Mutating a nanobody against a sigma-70 region 2 protein

The target is a bacterial RNA polymerase sigma-70 region 2 domain-containing protein: MKIPLNMGASSNTSGRAAQNKALERDLAAVKKGDWTAKNNLAKSFANLLRSLAEKRSQDPTTINTLVEAGKEGLYTAAAKFKLDQGAERFHVFALDFVEKAMDNKGKGGFFAWLFRR

The starting binder is a nanobody, numbered sequentially along its chain: QLQLQESGPGLVKPSETLSLTCTVSGGSVSNKYDVWGWIRQPPGKGLEWIGHILALRYTFYNPSLENRVTISVDTSKNQFSLKLSSVTAADTAVYYCARSSNPNSAWDPNLFDYRGQGTLVTVSS

In silico complex, binder last:
């Protein structure tokens, strides 16, 4: 048996628990319209929002618009998420809201507006 | 106790495809709330994110590697894998499979909360 140069497997379960507590607090506060909690939530998901927007467009202005739409989807998800399901499940729940918000903004706002009426 | 173990050839010829498998024990790759990913460390350099799968349905790849990378999951074997095509000497590195429960941390290789021991892959004639 040989020992890898980089010391093998590692874990950080205490940081994971702290991150979940912070997310739970922000989710509860977003339901009450707390601007700081909304900002914290958007920061926590910034890389995901940008990556999903970049799958839809290469234009920087459009990417930024999609990120802003995705933030609104994220806030809608936070308002609807039932905290007793566990904060660690929020990101999967939120993906559908984020994607729907970006899809509505990016591909068919005019057509979606027209047919909704 | 989650454990991740990389396996695959340690020597790959230039222009061929690097193929690695991560075997997961003490947990499940079917857990859609986890992010499963690959990172690497070239000799004398820092950690580099290769890519990951989010919610078992969204794959994200490092743009510098995007055309050459495929990450897939085999839930029946509790494994996920990496294929990196058209390798050169620049792809010589220690490769790690990794897990995160924070979707934002998957883009930062230092923020994965579990990773394997790593396996050296050398690209050489």
């Amino acid at each position: 048996m040989k020992i890898p140069l980089n010391m093998g497997a590692s874990s950080n379960t205490s940081g994971r628990a702290a991150q979940n507590k912070a997310l739970e607090r922000d989710l509860a506060a977003v339901k009450k319209g707390d601007w700081t909690a909304k900002n914290n939530l958007a920061k926590s998901f910034a890389n995901l929002l940008r990556s999903l927007a970049e799958k839809r467009s290469q234009d920087p202005t459009t990417i930024n618009t999609l990120v802003e739409a995705g933030k609104e989807g994220l806030y809608t998800a936070a308002a609807k998420f039932k905290l007793d399901q566990g904060a660690e499940r929020f990101h999967v729940f939120a993906l559908d809201f984020v994607e729907k918000a970006m899809d509505n903004k990016g591909k068919g706002g005019f057509f979606a507006w027209l047919f909704r009426r | 106790q989650l454990q991740l173990q990389e396996s695959g050839p340690g020597l790959v010829k230039p222009s061929e495809t690097l193929s690695l498998t991560c075997t997961v024990s003490g947990g499940s790759v079917s857990n859609k709330y986890d992010v499963w990913g690959w990172i690497r460390q070239p000799p004398g350099k820092g950690l580099e994110w290769i890519g990951h799968i989010l919610a078992l349905r969204y794959t994200f790849y490092n743009p510098s590697l995007e055309n050459r990378v495929t990450i897939s999951v085999d839930t029946s074997k509790n494994q996920f894998s990496l294929k990196l095509s058209s390798v050169t000497a620049a792809d010589t590195a220690v490769y790690y499979c990794a897990r995160s429960s924070n979707p934002n941390s998957a883009w930062d290789p230092n923020l994965f909360d579990y990773r394997g021991q790593g396996t050296l892959v050398t690209v050489s004639s």

Every structure and binding effect described here is predicted, not measured.

Q: Do the binder mutations Asp34 to Tyr, Leu56 to Gly, Ser101 to Phe and Asn104 to Asp together enhance binding?

A: No, they reduce predicted binding. In the binder's CDR3 loop, Phe101 rests against target Arg16 and Glu88, where serine made little contact. Position 104 moves its hydrogen bonds from the backbone of target Ser44 and Asn47 to that of Asn47 and Leu48, and binder Asn102 loses its bond to target Gln19. No single mutation can be blamed, and the starting design remains the incumbent, the best so far.

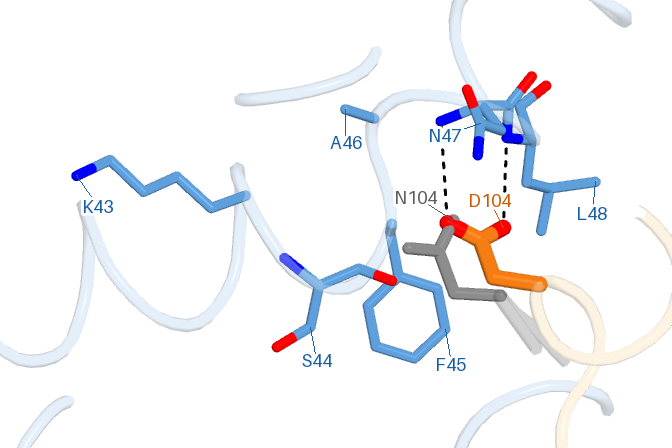
Asn104 to Asp beside target residues Lys43 through Leu48, with the old side chain gray, the new one orange and the target blue. Only one of the repeated predictions is pictured each time, with dashes for its possible hydrogen bonds; only those that persist from model to model count as bonds in the text.

Q: With Tyr33 to Asn and Ser101 to Pro, is binding stronger or weaker?

A: Weaker, by prediction. Tyr33, in CDR1, lies against target Arg89 and Val92, which the shorter asparagine only grazes. Pro101 meets target Arg16, but this may not make up for the missing ring.

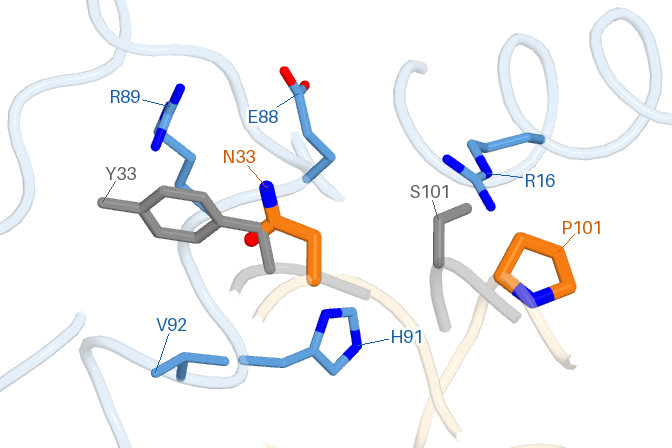
Tyr33 to Asn and Ser101 to Pro, with target Arg16, Arg89 and Val92.

Q: Does the Ser105 to Asp mutant hold onto the target as well as before?

A: Yes, about as well in the model. This CDR3 serine has no lasting contact, and aspartate only brushes target Gln19. The incumbent stays.

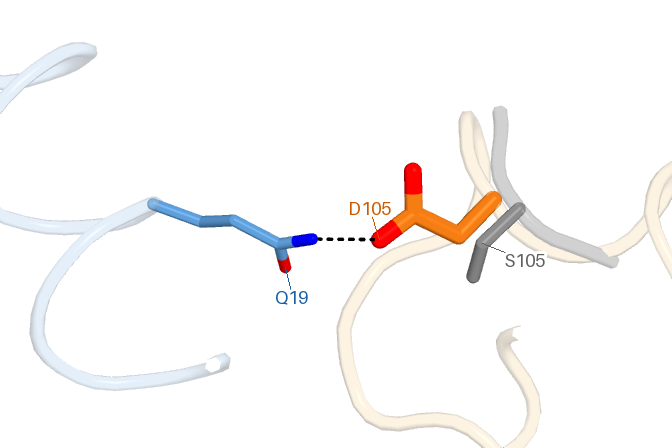
Ser105 to Asp, with target Gln19.

Q: A colleague thinks Phe60 to Lys binds more poorly than the incumbent. Is that true?

A: Yes, predicted binding is far poorer. The CDR2 ring sits against Leu48, Ser51 and Lys55 of a target helix, whereas the mutant cannot be placed reliably. Lysine probably sacrifices that packing while bringing a positive charge near target Lys55.

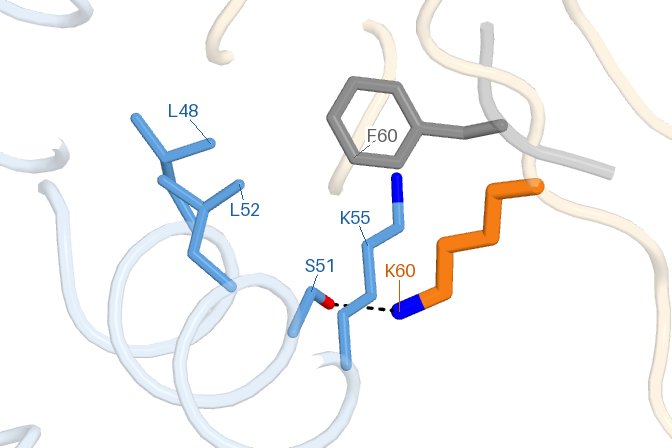
Phe60 to Lys, with target Leu48, Ser51, Leu52 and Lys55.

Q: Does Tyr33 to Gln enhance binding?

A: No, it reduces computed binding. Glutamine keeps the contact with target Arg89 and the backbone hydrogen bond to target His91, but loses Val92. The binder shifts, and its Lys32, Leu54 and Tyr58 also give up hydrophobic contacts, suggesting that the ring helps seat them.

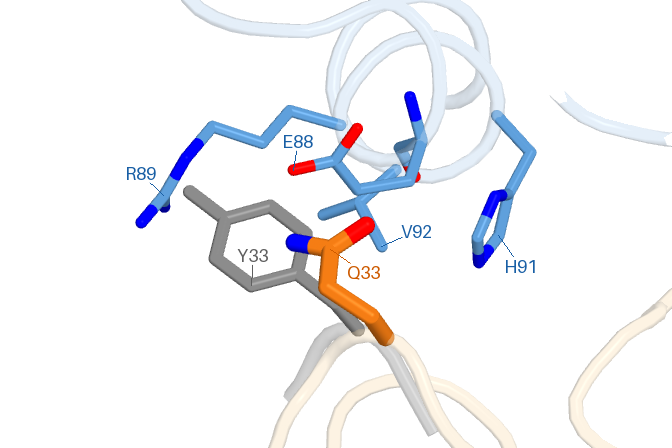
Tyr33 to Gln, with target Arg89, His91 and Val92.

Q: Pick the word for Asn31 to Asp, Asp34 to Tyr, Trp107 to Phe and Phe112 to Tyr combined: stronger or weaker?

A: Neither; predicted binding is about equal, so none is kept. Binder positions 31, 34 and 112 have no stable target contact before or after. In CDR3, Phe107 covers target Asn47, Leu48 and Ser51 as tryptophan did, without the hydrogen bond to Ser51.

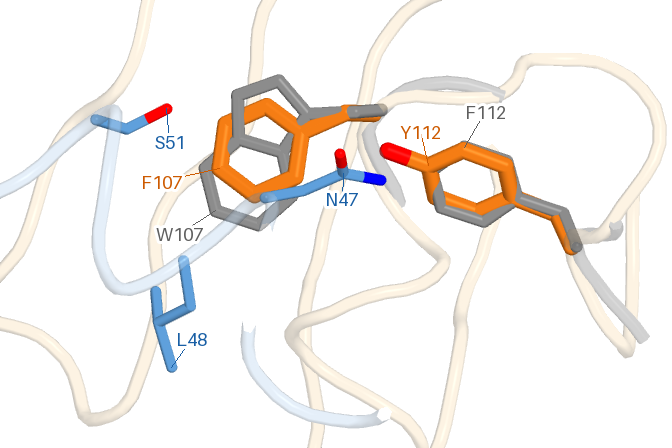
Trp107 to Phe and Phe112 to Tyr, with target Asn47, Leu48 and Ser51.

Q: Does the Leu54 to Ile mutant hold on as well as the incumbent?

A: No, it is predicted to hold less well. Leu54, in CDR2, nestles against target Leu48 and Leu95, while isoleucine only skims His91 and Leu95. Binder Tyr58 also loses its hydrogen bond to target Glu99. Leucine and isoleucine are the same size, so the position of the branch probably matters.

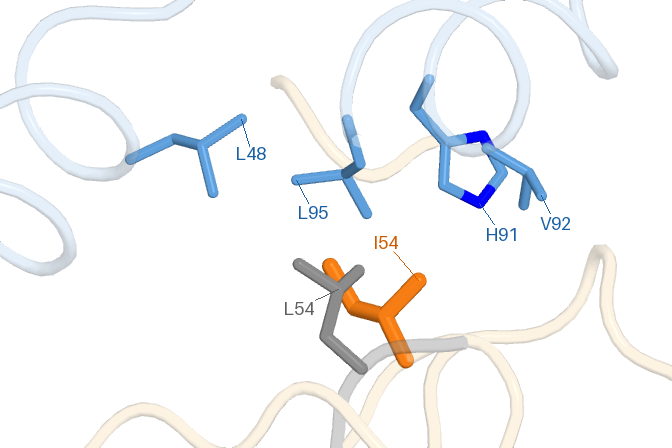
Leu54 to Ile, with target Leu48, His91 and Leu95.

Q: Is my colleague right that Lys32 to Tyr weakens binding?

A: Yes, greatly, according to the prediction. Lys32, in CDR1, leans on target Val92, and the mutant finds no dependable binding position. A rigid ring may fit poorly here, though that modest contact hardly explains so large a loss.

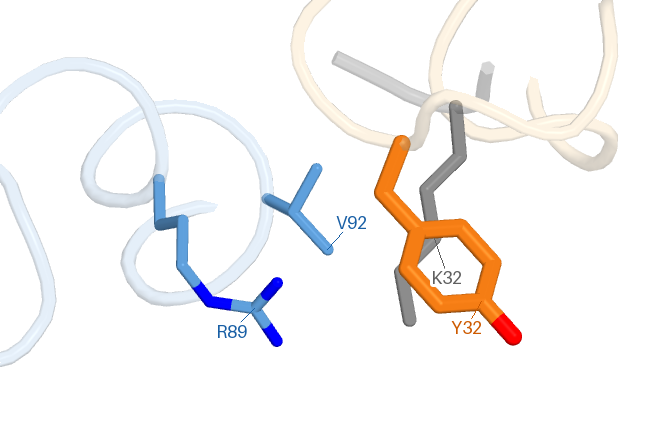
Lys32 to Tyr, with target Arg89 and Val92.

Q: Does Tyr33 to Ser improve binding?

A: No, modelled binding falls sharply, and the complex becomes uncertain. Serine is presumably too small to span target Arg89 and Val92. Like asparagine and glutamine, it offers polarity in place of a broad aromatic surface.

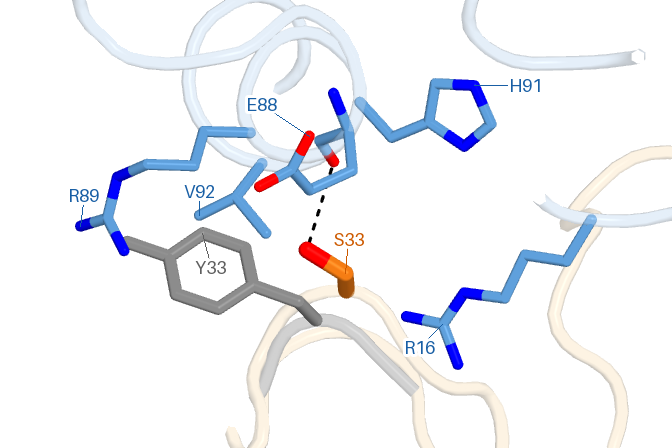
Tyr33 to Ser, with target Arg89, His91 and Val92.

Q: Stronger or weaker: what about Trp107 to Phe alone?

A: Stronger, by prediction, and this mutant becomes the incumbent. The smaller ring keeps its packing on target Asn47, Leu48 and Ser51 but gives up the Ser51 hydrogen bond. As the binder shifts, its Pro103 reaches target Leu48 and its Asn104 gains hydrogen bonds to target Ala46 and Asn47, so CDR3 may be better seated. The three companion mutations apparently masked this benefit earlier.

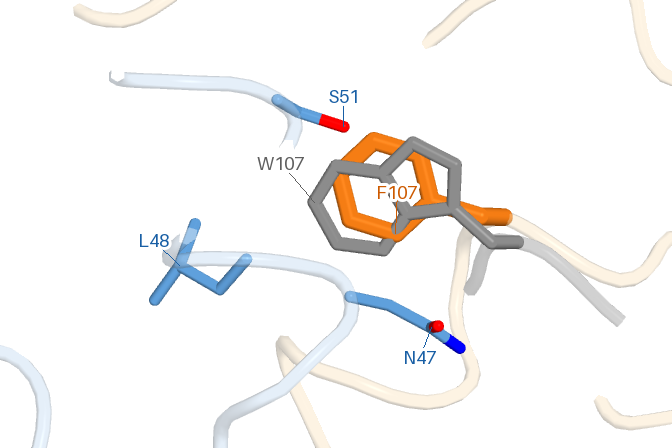
Trp107 to Phe, with target Asn47, Leu48 and Ser51.

Q: With Arg99 to Lys and Asn104 to Arg, does the binder still hold on as well?

A: No, it is expected to hold far less well, and no trustworthy complex emerges. Lys99 retains the positive charge that lay near target Arg16. The likelier culprit is Arg104, which replaces a compact group bonded to the backbone of target Ser44, Ala46, Asn47 and Leu48 with a long, positive one.

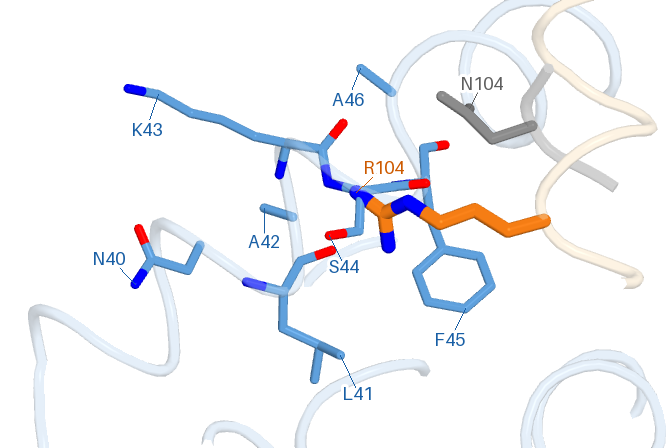
Asn104 to Arg overlaid on the earlier design's pose, with target residues Asn40 through Ala46.

Q: Is it true, as my colleague suspects, that Leu56 to Gly with Ser105 to Asp binds more poorly?

A: No, it is predicted to bind more strongly, and both mutations join Phe107 in the incumbent. Neither position touches the target steadily, before or after. The binder shifts: its Tyr33 leaves target His91 and Val92 for Arg16 and Glu88, and its Leu54 picks up Val92. Glycine may let CDR2 relax, but the contacts do not explain the gain.

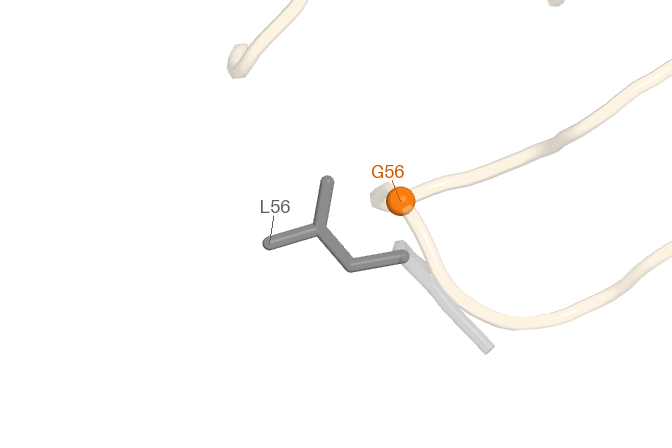
Leu56 to Gly, with no target residue near enough to draw.

Q: Do Tyr33 to His and Pro103 to Ile enhance binding?

A: No, they greatly reduce predicted binding. His33 contacts target Arg89 instead of Arg16 and Glu88. Ile103 touches target Leu48 and His91 as proline did, but binder Asn104 loses its bond to the backbone of target Ser44. Losing either tyrosine's breadth or proline's rigidity could be responsible.

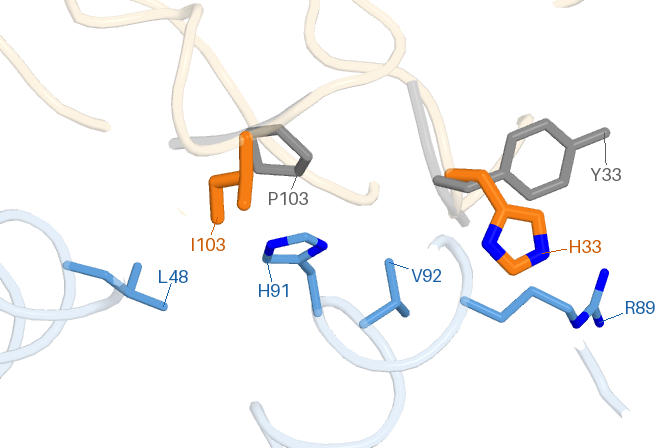
Tyr33 to His and Pro103 to Ile, the old binder overlaid on the new pose, with target Leu48, Arg89 and His91.

Q: Take Tyr33 to Phe, Arg99 to Ile, Ser101 to Leu and Phe107 to Ile. Stronger or weaker?

A: Far weaker in the model, with no reliable placement. In the incumbent, Tyr33 and Ser101 touch target Arg16, and Phe107 covers the target helix around Leu48. Disturbing these may outweigh any relief of repulsion between binder Arg99 and target Arg16, but the effects cannot be separated.

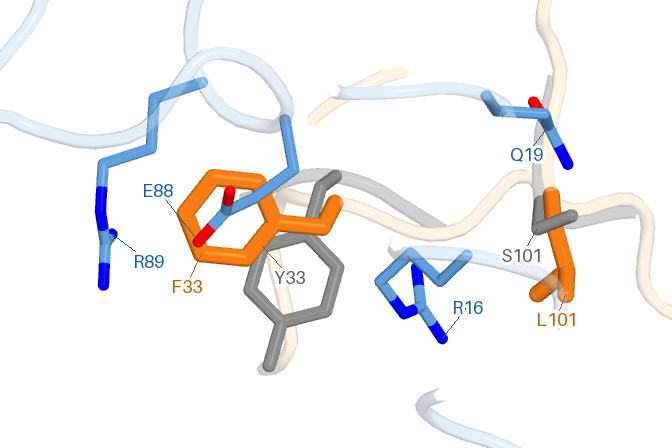
Tyr33 to Phe and Ser101 to Leu overlaid on the earlier design's pose, with target Arg16, Gln19, Glu88 and Arg89.

Q: With Asp34 to Tyr, Asn102 to His, Asn104 to Asp and Tyr114 to Asp, does the binder hold on as well as before?

A: Yes, and even better by prediction, so all four are carried forward. His102 settles against target Gln19, which asparagine scarcely reached, and Asp114 hydrogen bonds to target Ser11, where tyrosine had no steady contact. Asp104 bonds to the backbone of target Ala46, Asn47 and Leu48, plausibly because a carboxylate suits backbone NH groups, and trades the Ser44 bond for another to Asn47. Tyr34 forfeits a salt bridge with target Arg16, while binder Tyr33 returns to target His91 and Val92. Tyr34 and Asp104 also appeared in the first mutant, which lost, so credit belongs to the combination.

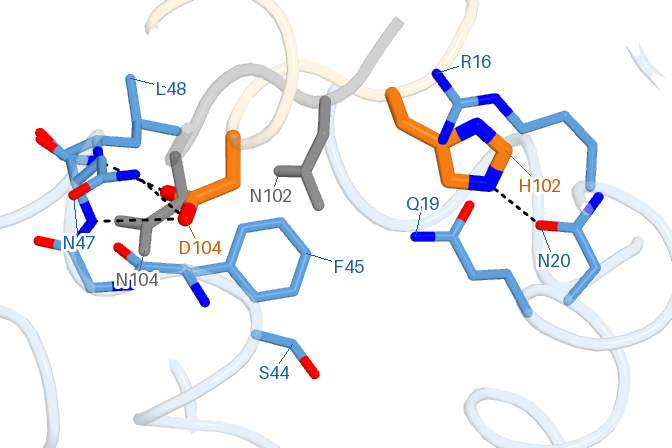
Asn104 to Asp and Asn102 to His, with target Gln19 and Ser44 through Leu48.

Q: My colleague expects Leu54 to Gln with Asp104 to Thr to bind more poorly. Do you agree?

A: Yes, computed binding is far poorer. Polar Gln54 keeps target Leu95 but loses Leu48. Thr104 bonds to target His91 and abandons the hydrogen bonds to Ala46, Asn47 and Leu48. Both losses probably contribute, and the incumbent stays.

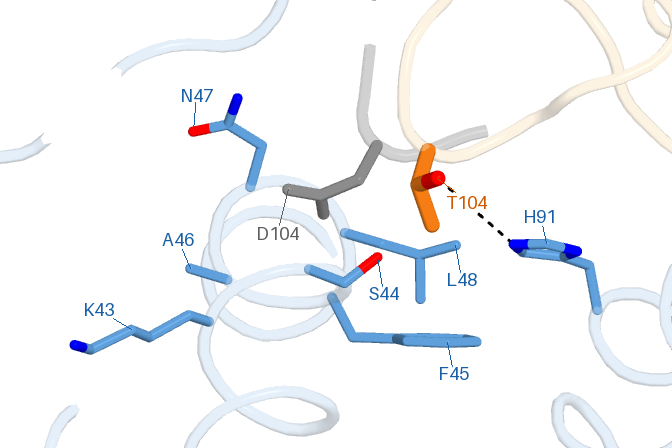
Asp104 to Thr, with target residues Lys43 through Leu48 and His91.

The best design overall carries Tyr34, Gly56, His102, Asp104, Asp105, Phe107 and Asp114, and is predicted to bind far better than the start, through a confidently modelled interface: QLQLQESGPGLVKPSETLSLTCTVSGGSVSNKYYVWGWIRQPPGKGLEWIGHILAGRYTFYNPSLENRVTISVDTSKNQFSLKLSSVTAADTAVYYCARSSHPDDAFDPNLFDDRGQGTLVTVSS

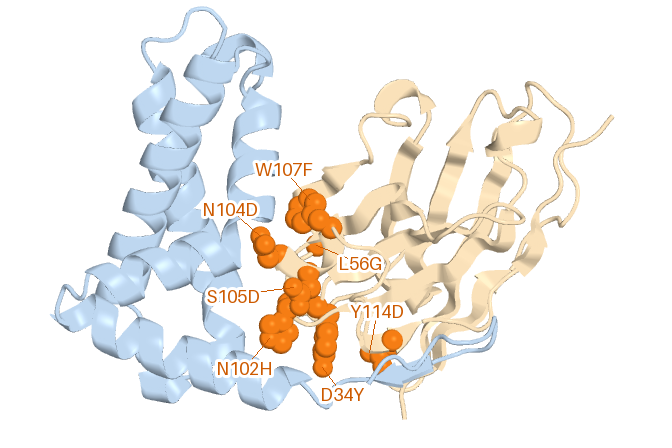
The final complex, with the target pale blue, the binder pale orange and side chains that differ from the start as orange spheres.

What does this target want? The predictions favor well-fitted hydrophobic side chains around target Leu48: binder Leu54, Phe60, Pro103 and Phe107, the last preferred to tryptophan. They favor binder Lys32 and Tyr33 against target Val92, and a short hydrogen bond acceptor, Asp or Asn, at binder position 104 facing the backbone around target Asn47. In the final model, binder Asp105 and Asp113 also pair with target Arg16, and binder residues 113 to 115 bond along the target's Ser10 to Asn12 strand.

The predictions disfavor smaller polar residues at binder position 33, tyrosine at 32, isoleucine at 54 and lysine at 60. Glutamine at 54, isoleucine at 103 and arginine or threonine at 104 also look risky, though each appears only alongside another mutation.